Side-chain changes in a minibinder against Guyparkeria glutamyl-tRNA amidotransferase

The starting design is an 85-residue minibinder that lays two helices against a largely helical surface of glutamyl-tRNA amidotransferase from Guyparkeria. All structures here are predicted, and every binding outcome is inferred from them rather than measured.

The target sequence, possibly a single domain, is MSTIKARLTADMKTAMKGGEKSRLATIRMLISAIKQREIDERRDVSDDEAMAILTKQAKQRRESIAQYESAGRDDLKAVEEAELAIIETYLPQPLSAEEIEAAVAEIIAAEQASDLSQMGAVMKAARERLAGRADMAVVSQVVRNRLSA

The starting binder sequence is SPLEEGLQTMLDYLQTQFTRRITPLVVEFEVRGEQIREAAERGPPDYRRDKRKLRESFIRDVKQAIADYEGRMERFIARYARAMQ

Co-folded model of the target and the binder:
């Protein structure tokens, strides 16, 4: 059983005992999303697969938030925002811009990179270290800026 | 029974996911339709083409949502039927 699935199951019991109806509903939905994948694949999911499922669930909420905001439907937006906040507690915290800058500087130093010809090696290292914690488009821009200065 | 409760929970989940996929499509269709109507009031518009494109896009997206829902339901029911063996 994946570590994320075990944590969701434990948190479901806690939310039930605490009467946290909205939190419980979101957790049940995440467990069901994992079960749907297990049905489709006919096997248990790994921790990496469970993380990818939750990441997709968060992405879908962000897309809906943007649509409802542009439509002026703050009522529908607020529901999605509440669910997104819960989902994000199970995902790695995103790095701040300052944390991304620091991590990129460390990676560039470790790769001994000095110019754009080494961008590929730096980005490979950055993906390994920062995937799931940073928008790789933002990381790519930071790397490009540092290697071209 | 635990198996029957698992069935009902997954059926509820699939129905809920379908509704959540449809709702933003309906909202977008309504907003875009109002924008087209407002533009037609302000000048000589390509109103018929814009309405037709909006309707076609909405129908296409809803048909895709229906097809995805049906596929997930069929796969789940087939798995459930095998588990009852």
């Amino acid at each position: 059983m994946s570590t994320i699935k075990a944590r969701l199951t434990a948190d479901m019991k806690t939310a039930m005992k605490g009467g946290e109806k909205s939190r419980l509903a979101t957790i049940r939905m995440l467990i069901s999303a994992i079960k749907q994948r297990e049905i489709d694949e006919r096997r248990d999911v790994s921790d990496d697969e469970a993380m990818a499922i939750l990441t997709k669930q968060a992405k879908q909420r962000r897309e809906s938030i943007a649509q409802y905001e542009s439509a002026g439907r703050d009522d529908l937006k607020a529901v999605e925002e509440a669910e997104l906040a819960i989902i994000e507690t199970y995902l790695p915290q995103p790095l701040s811009a300052e944390e991304i800058e620091a991590a990129v500087a460390e990676i560039i130093a470790a790769e001994q990179a000095s110019d754009l010809s080494q961008m590929g090696a730096v980005m490979k290292a950055a993906r390994e270290r920062l995937a799931g914690r940073a928008d790789m488009a933002v990381v790519s821009q930071v790397v490009r800026n540092r290697l071209s200065a | 029974s635990p198996l029957e409760e698992g069935l009902q929970t997954m059926l509820d989940y699939l129905q809920t996911q379908f509704t959540r996929r449809i709702t933003p499509l309906v909202v977008e269709f309504e907003v875009r339709g109002e924008q087209i109507r407002e533009a037609a009031e302000r000048g000589p518009p390509d109103y018929r083409r814009d309405k037709r494109k909006l309707r076609e896009s909405f129908i296409r997206d809803v048909k895709q949502a229906i097809a995805d829902y049906e596929g997930r339901m069929e796969r789940f029911i087939a798995r459930y039927a095998r588990a009852m063996q």

On the binder's first helix, Met10 and Tyr13 sit around target Ser32 and Gln36, Arg20 faces Glu80 and Glu83, Pro24 and Val27 rest on Tyr68, and Val31 meets Ala71. The second helix runs past target Gln36, Ile39 and Arg42, with binder Arg75 forming a salt bridge to Asp40. This design is the initial lead, and each round alters whichever design leads at the time.

The first round changes binder tyrosine 13 to asparagine, removing a ring that lies against target Met29, Ser32, Ala33 and Gln36. Computed against the current lead, the change is strongly negative for binding. The variant cannot be placed reliably on the target, probably because a short polar side chain cannot cover the same stretch of helix.

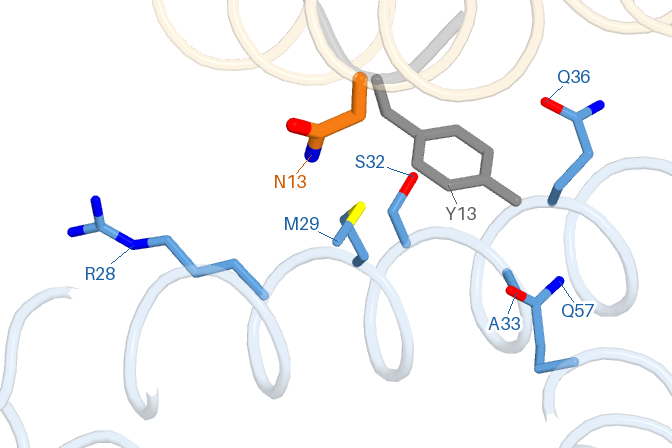
Binder tyrosine 13 (gray) to asparagine (orange), with target residues including Met29, Ser32, Ala33 and Gln36 in blue. Only one of the repeated predictions is pictured each time, with dashes for its possible hydrogen bonds; the discussion ignores those that don't recur across predictions.

The second round changes tyrosine 13 to leucine, over the same target patch. This is expected to weaken binding. Leucine keeps target Met29 and Ser32 and reaches Arg28, but loses Ala33 and Gln36. It seems only a partial substitute for the ring, despite new contacts elsewhere with target Leu76 and Gln67.

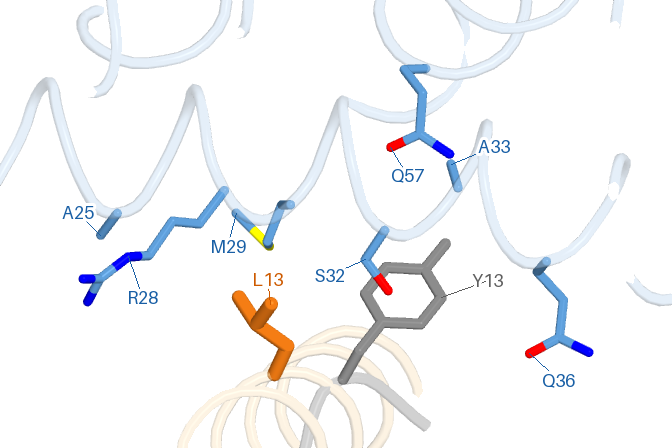
Tyrosine 13 to leucine, beside target Arg28, Met29, Ser32, Ala33 and Gln36.

The third round changes arginine 20 to glutamine. The arginine forms salt bridges with target Glu80 and Glu83, close to the similarly charged Arg61. With glutamine in place, the binder is predicted to hold the target much more loosely. No dependable binding arrangement emerges, suggesting that this particular design relies on the charge pairing.

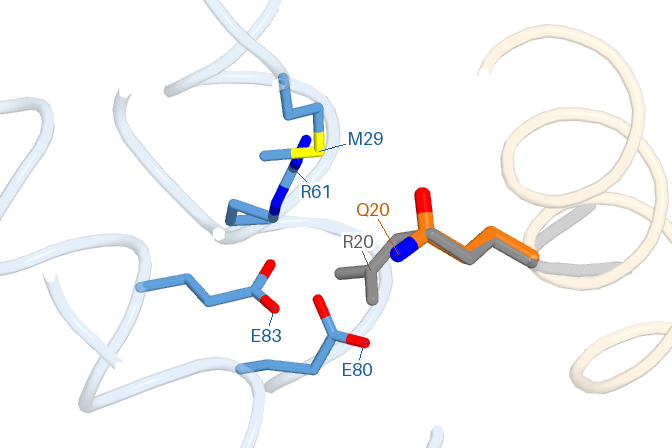
Arginine 20 to glutamine, overlaid on the earlier design's pose, near target Arg61, Glu80 and Glu83.

The fourth round combines tyrosine 13 to phenylalanine, glutamine 17 to histidine, proline 24 to phenylalanine and arginine 72 to isoleucine. Tyr13 covers its patch around target Ser32, Gln17 grazes Met29, Gln57 and Gln60, Pro24 touches Tyr68, and Arg72 lies on Gln36 near Lys56. Next to the current lead, this variant is modelled to bind worse. Its placement is uncertain, and no single change can be blamed.

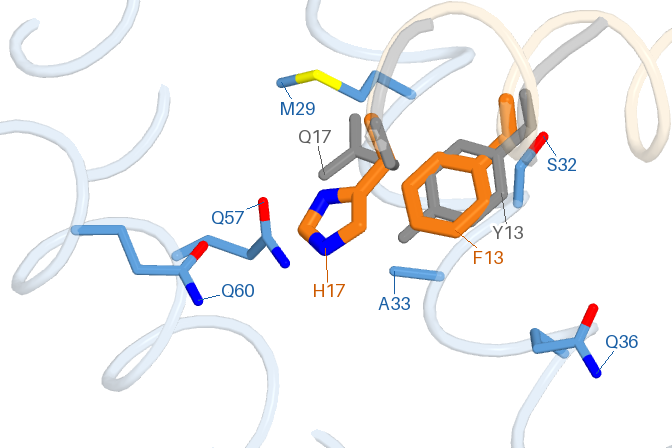
Tyrosine 13 to phenylalanine and glutamine 17 to histidine, with target Met29, Ser32, Gln36, Gln57 and Gln60.

The fifth round changes proline 24 to leucine, where the binder rests on target Tyr68. The computed effect on binding is strongly positive, and the variant becomes the current lead. Leucine contacts target Ser64, Gln67 and Tyr68, with a backbone hydrogen bond to Gln67, while binder Thr23 now meets target Leu76. A flexible hydrophobic side chain plausibly fills this surface better, and removing proline may also regularize the helix.

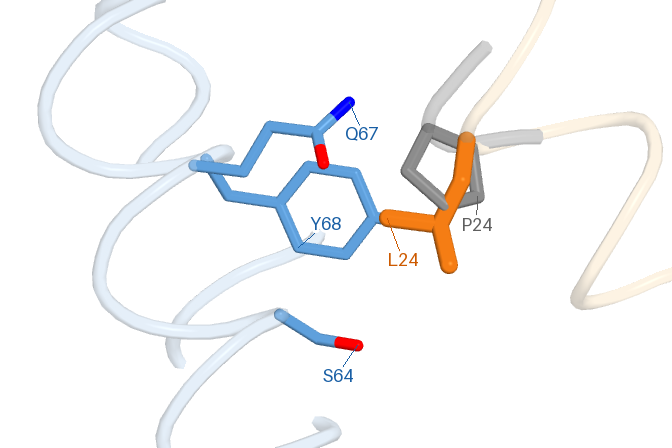
Proline 24 to leucine, beside target Ser64, Gln67 and Tyr68.

The sixth round changes arginine 20 to threonine, replacing the partner of target Glu80 and Glu83. This is expected to weaken binding greatly. The variant has no well-defined position on the target, so the interface at this stage apparently still depends on salt bridges that threonine cannot make.

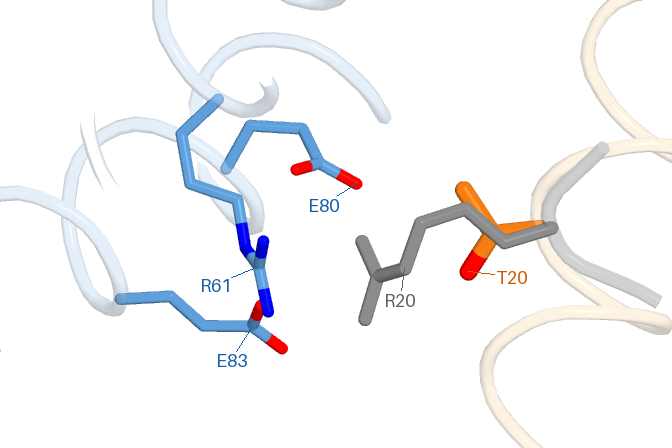
Arginine 20 to threonine, with target Arg61, Glu80 and Glu83.

The seventh round changes arginine 79 to tyrosine, where the second helix leans on target Ile39. With tyrosine in place, the binder is predicted to bind more tightly, and the change is carried forward. The ring keeps Ile39 and adds a hydrogen bond to target Lys35, while binder Met10 gains contact with Ile39 and binder Phe76 with Gln36. A neutral aromatic residue probably suits this hydrophobic spot, flanked by target Lys35 and Arg42, better than another positive charge.

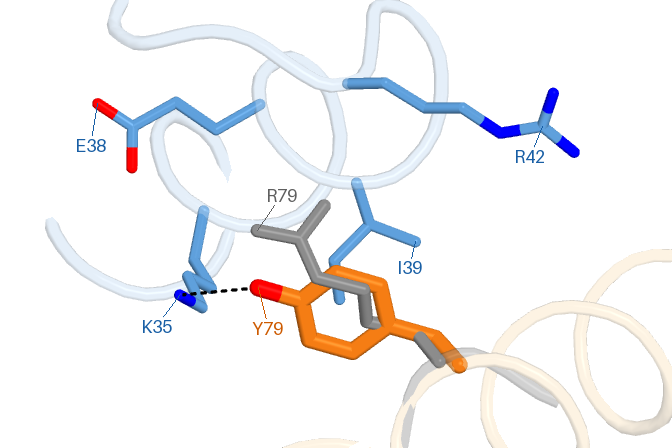
Arginine 79 to tyrosine, among target Lys35, Glu38, Ile39 and Arg42.

The eighth round changes glutamate 28 to methionine, at a first-helix position that only brushes target Gln67. Next to the current lead, the variant is modelled to bind about equally well, and it is not kept. Methionine settles against Gln67, but binder Leu24 loses its Ser64 contact and backbone hydrogen bond, so gain and loss may cancel.

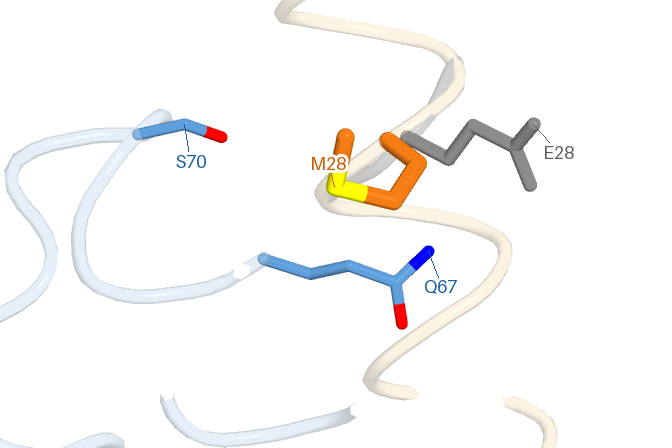
Glutamate 28 to methionine, near target Gln67 and Ser70.

The ninth round changes leucine 24 to glutamate. The leucine lies against target Ser64 and Tyr68, with its backbone bond to Gln67. Computed against the current lead, the result is strongly negative for binding. No trustworthy complex is obtained, plausibly because a charged group is costly to bury where leucine covers the Tyr68 ring.

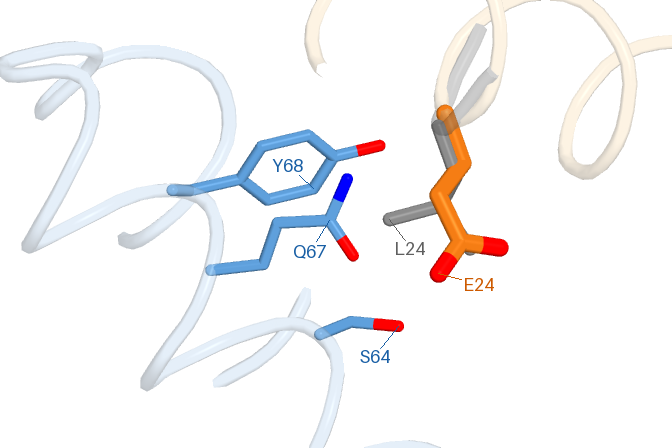
Leucine 24 to glutamate, overlaid on the earlier design's pose, with target Ser64, Gln67 and Tyr68.

The tenth round combines glutamate 28 to methionine, glutamate 30 to proline, arginine 72 to alanine and phenylalanine 76 to valine. Glu28 and Arg72 skim target Gln67 and Gln36 respectively, Glu30 has no lasting contact, and Phe76 presses on Gln36 and Ile39. Together the changes are expected to improve binding, and all four enter the current lead.

Met28 now rests on target Gln67, Pro30 stays off the interface, and Ala72 and Val76 only graze Gln36 and Ile39. Binder Arg75 gains packing against Asp40, while binder Met10, Thr23 and Leu24 lose target Ile39, Leu76 and Ser64 respectively. These contacts do not explain the gain, and no one change can take the credit, although Met28 alone makes little difference.

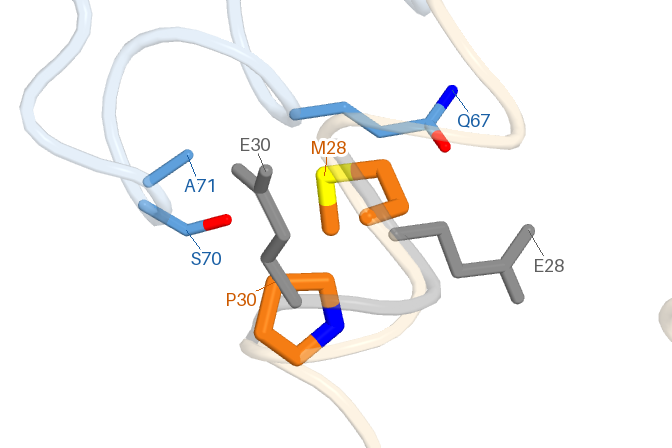
Glutamate 28 to methionine and glutamate 30 to proline, with target Gln67, Ser70 and Ala71.

The eleventh round changes glutamate 56 to arginine, at a second-helix position without persistent target contact. With the charge reversed, the binder is predicted to bind much as before, and the lead stands. Arginine finds no partner either, which probably explains the indifference.

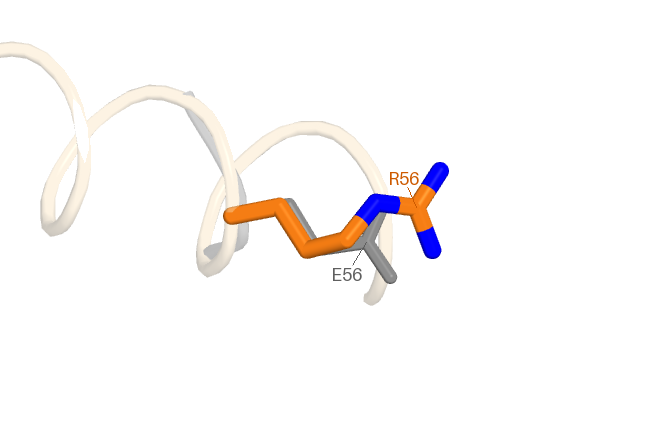
Glutamate 56 to arginine, with no target residue near enough to draw.

The twelfth round changes methionine 28 to serine, shortening the side chain that lies on target Gln67. Next to the current lead, the variant is modelled to bind about as well, so methionine stays. Serine hydrogen bonds to Gln67, while binder Leu24 regains target Ser64 and binder Val31 reaches Ser70. The glutamine seems to accept either packing or a polar partner.

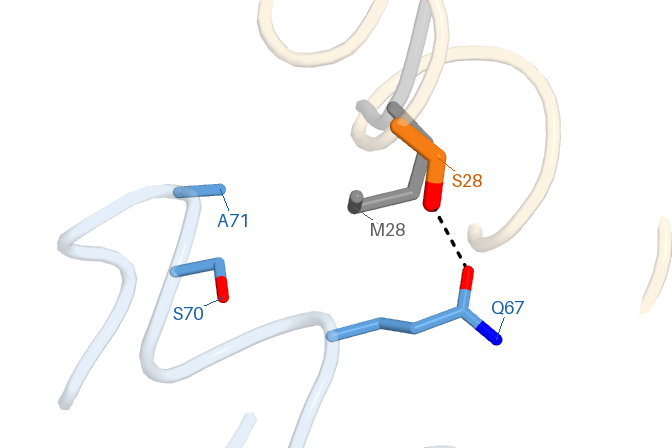
Methionine 28 to serine, beside target Gln67, Ser70 and Ala71.

The thirteenth round changes leucine 24 to methionine, where the binder now touches target Gln67 and Tyr68. The computed effect on binding is essentially flat, and leucine is retained. Methionine keeps both contacts and adds Ser64, suggesting that either aliphatic side chain can fill the site.

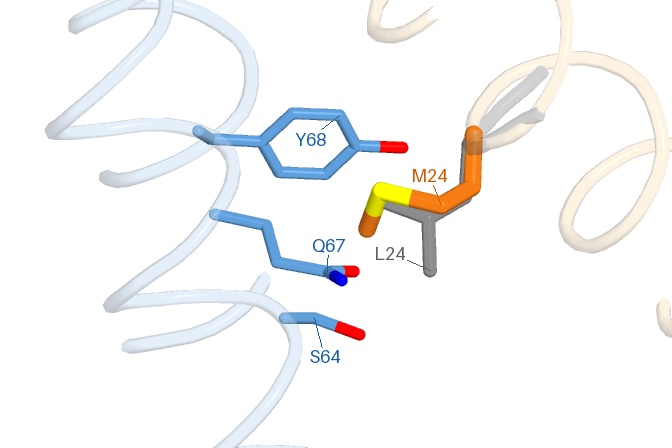
Leucine 24 to methionine, against target Ser64, Gln67 and Tyr68.

The fourteenth round changes leucine 14 to serine, at a first-helix position in glancing contact with target Gln36. This is expected to leave binding about as it is, and the lead is unchanged. Serine touches Gln36 just as lightly, and binder Met10 picks up target Ile39. The position appears peripheral.

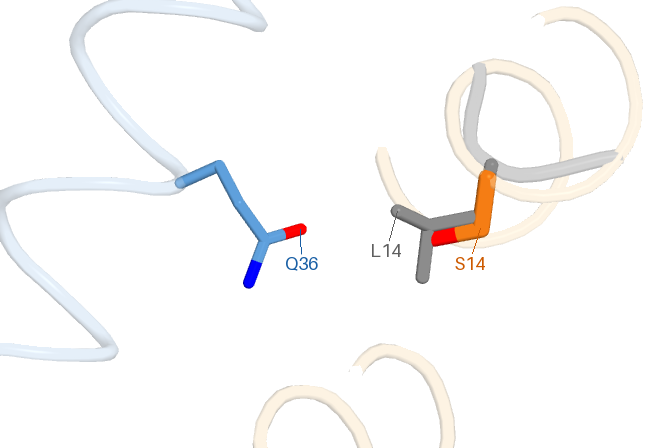
Leucine 14 to serine, near target Gln36.

The fifteenth round changes methionine 10 to tryptophan, replacing a side chain nestled against target Ser32, Lys35 and Gln36. With tryptophan in place, the binder is predicted to bind more loosely. The ring keeps Lys35 and Gln36, hydrogen bonds to the latter and reaches Ile39, but loses Ser32, while binder Tyr13 loses Gln36. Its bulk may disturb the shared fit of the two binder residues.

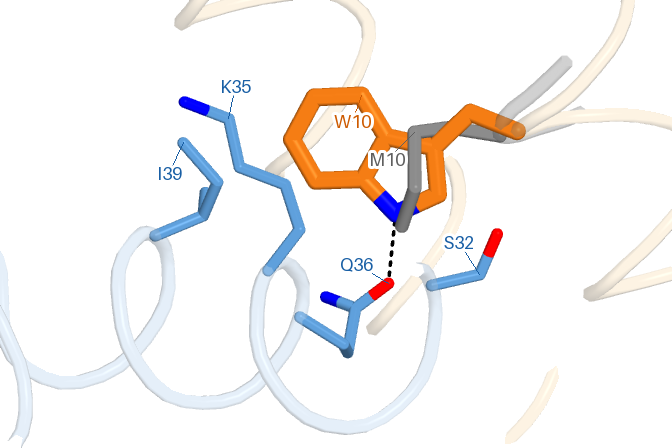
Methionine 10 to tryptophan, among target Ser32, Lys35, Gln36 and Ile39.

The sixteenth round changes arginine 20 to asparagine, again at the salt bridges with target Glu80 and Glu83. Next to the current lead, the variant is modelled to bind about equally well, and arginine stays. Asparagine forms neither bridge and merely brushes target Tyr68, while binder Tyr13 loses Gln36. The contacts do not explain the contrast with glutamine and threonine. The changes accumulated since may make the bridges dispensable, but both the replacement and the background differ.

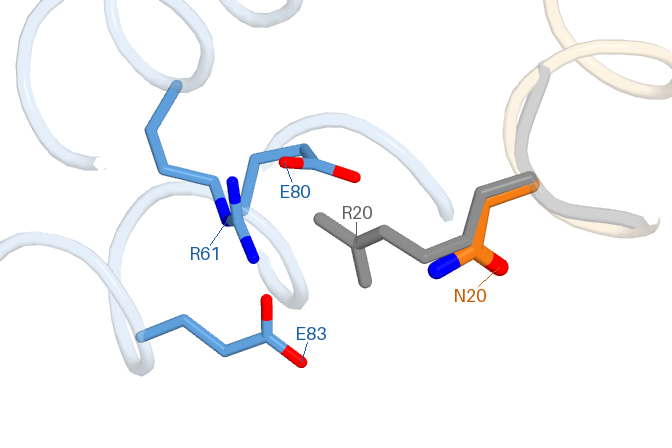
Arginine 20 to asparagine, with target Arg61, Glu80 and Glu83.

The best design overall is that of the tenth round, which carries Leu24, Met28, Pro30, Ala72, Val76 and Tyr79. It is predicted to bind far better than the start, with a confidently modelled interface. Its sequence is SPLEEGLQTMLDYLQTQFTRRITLLVVMFPVRGEQIREAAERGPPDYRRDKRKLRESFIRDVKQAIADYEGAMERVIAYYARAMQ

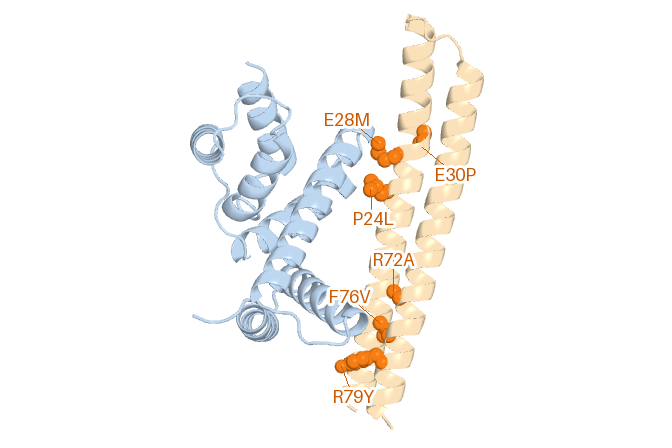
The final complex, with the target pale blue, the binder pale orange and side chains that differ from the start as orange spheres.

The predictions favor a binder that covers two target patches with its first helix. Around target Ser32 and Gln36, they prefer tyrosine at binder position 13 to leucine or asparagine, and methionine at position 10 to the bulkier tryptophan. At target Gln67 and Tyr68, they prefer leucine or methionine at position 24, with binder Val27 and Val31 continuing the hydrophobic face. Between the patches, arginine at position 20 is the safest partner for target Glu80 and Glu83, although the best design tolerates asparagine.

On the second helix, the predictions favor tyrosine at position 79 against target Lys35 and Ile39, alongside the retained salt bridge from binder Arg75 to Asp40. Binder positions 14, 28 and 56 tolerate the alternatives tried, while Pro30, Ala72 and Val76 are supported only as part of a group. The choices most clearly disfavored are proline or glutamate at position 24, asparagine at position 13 and, at least in the earlier designs, glutamine or threonine at position 20.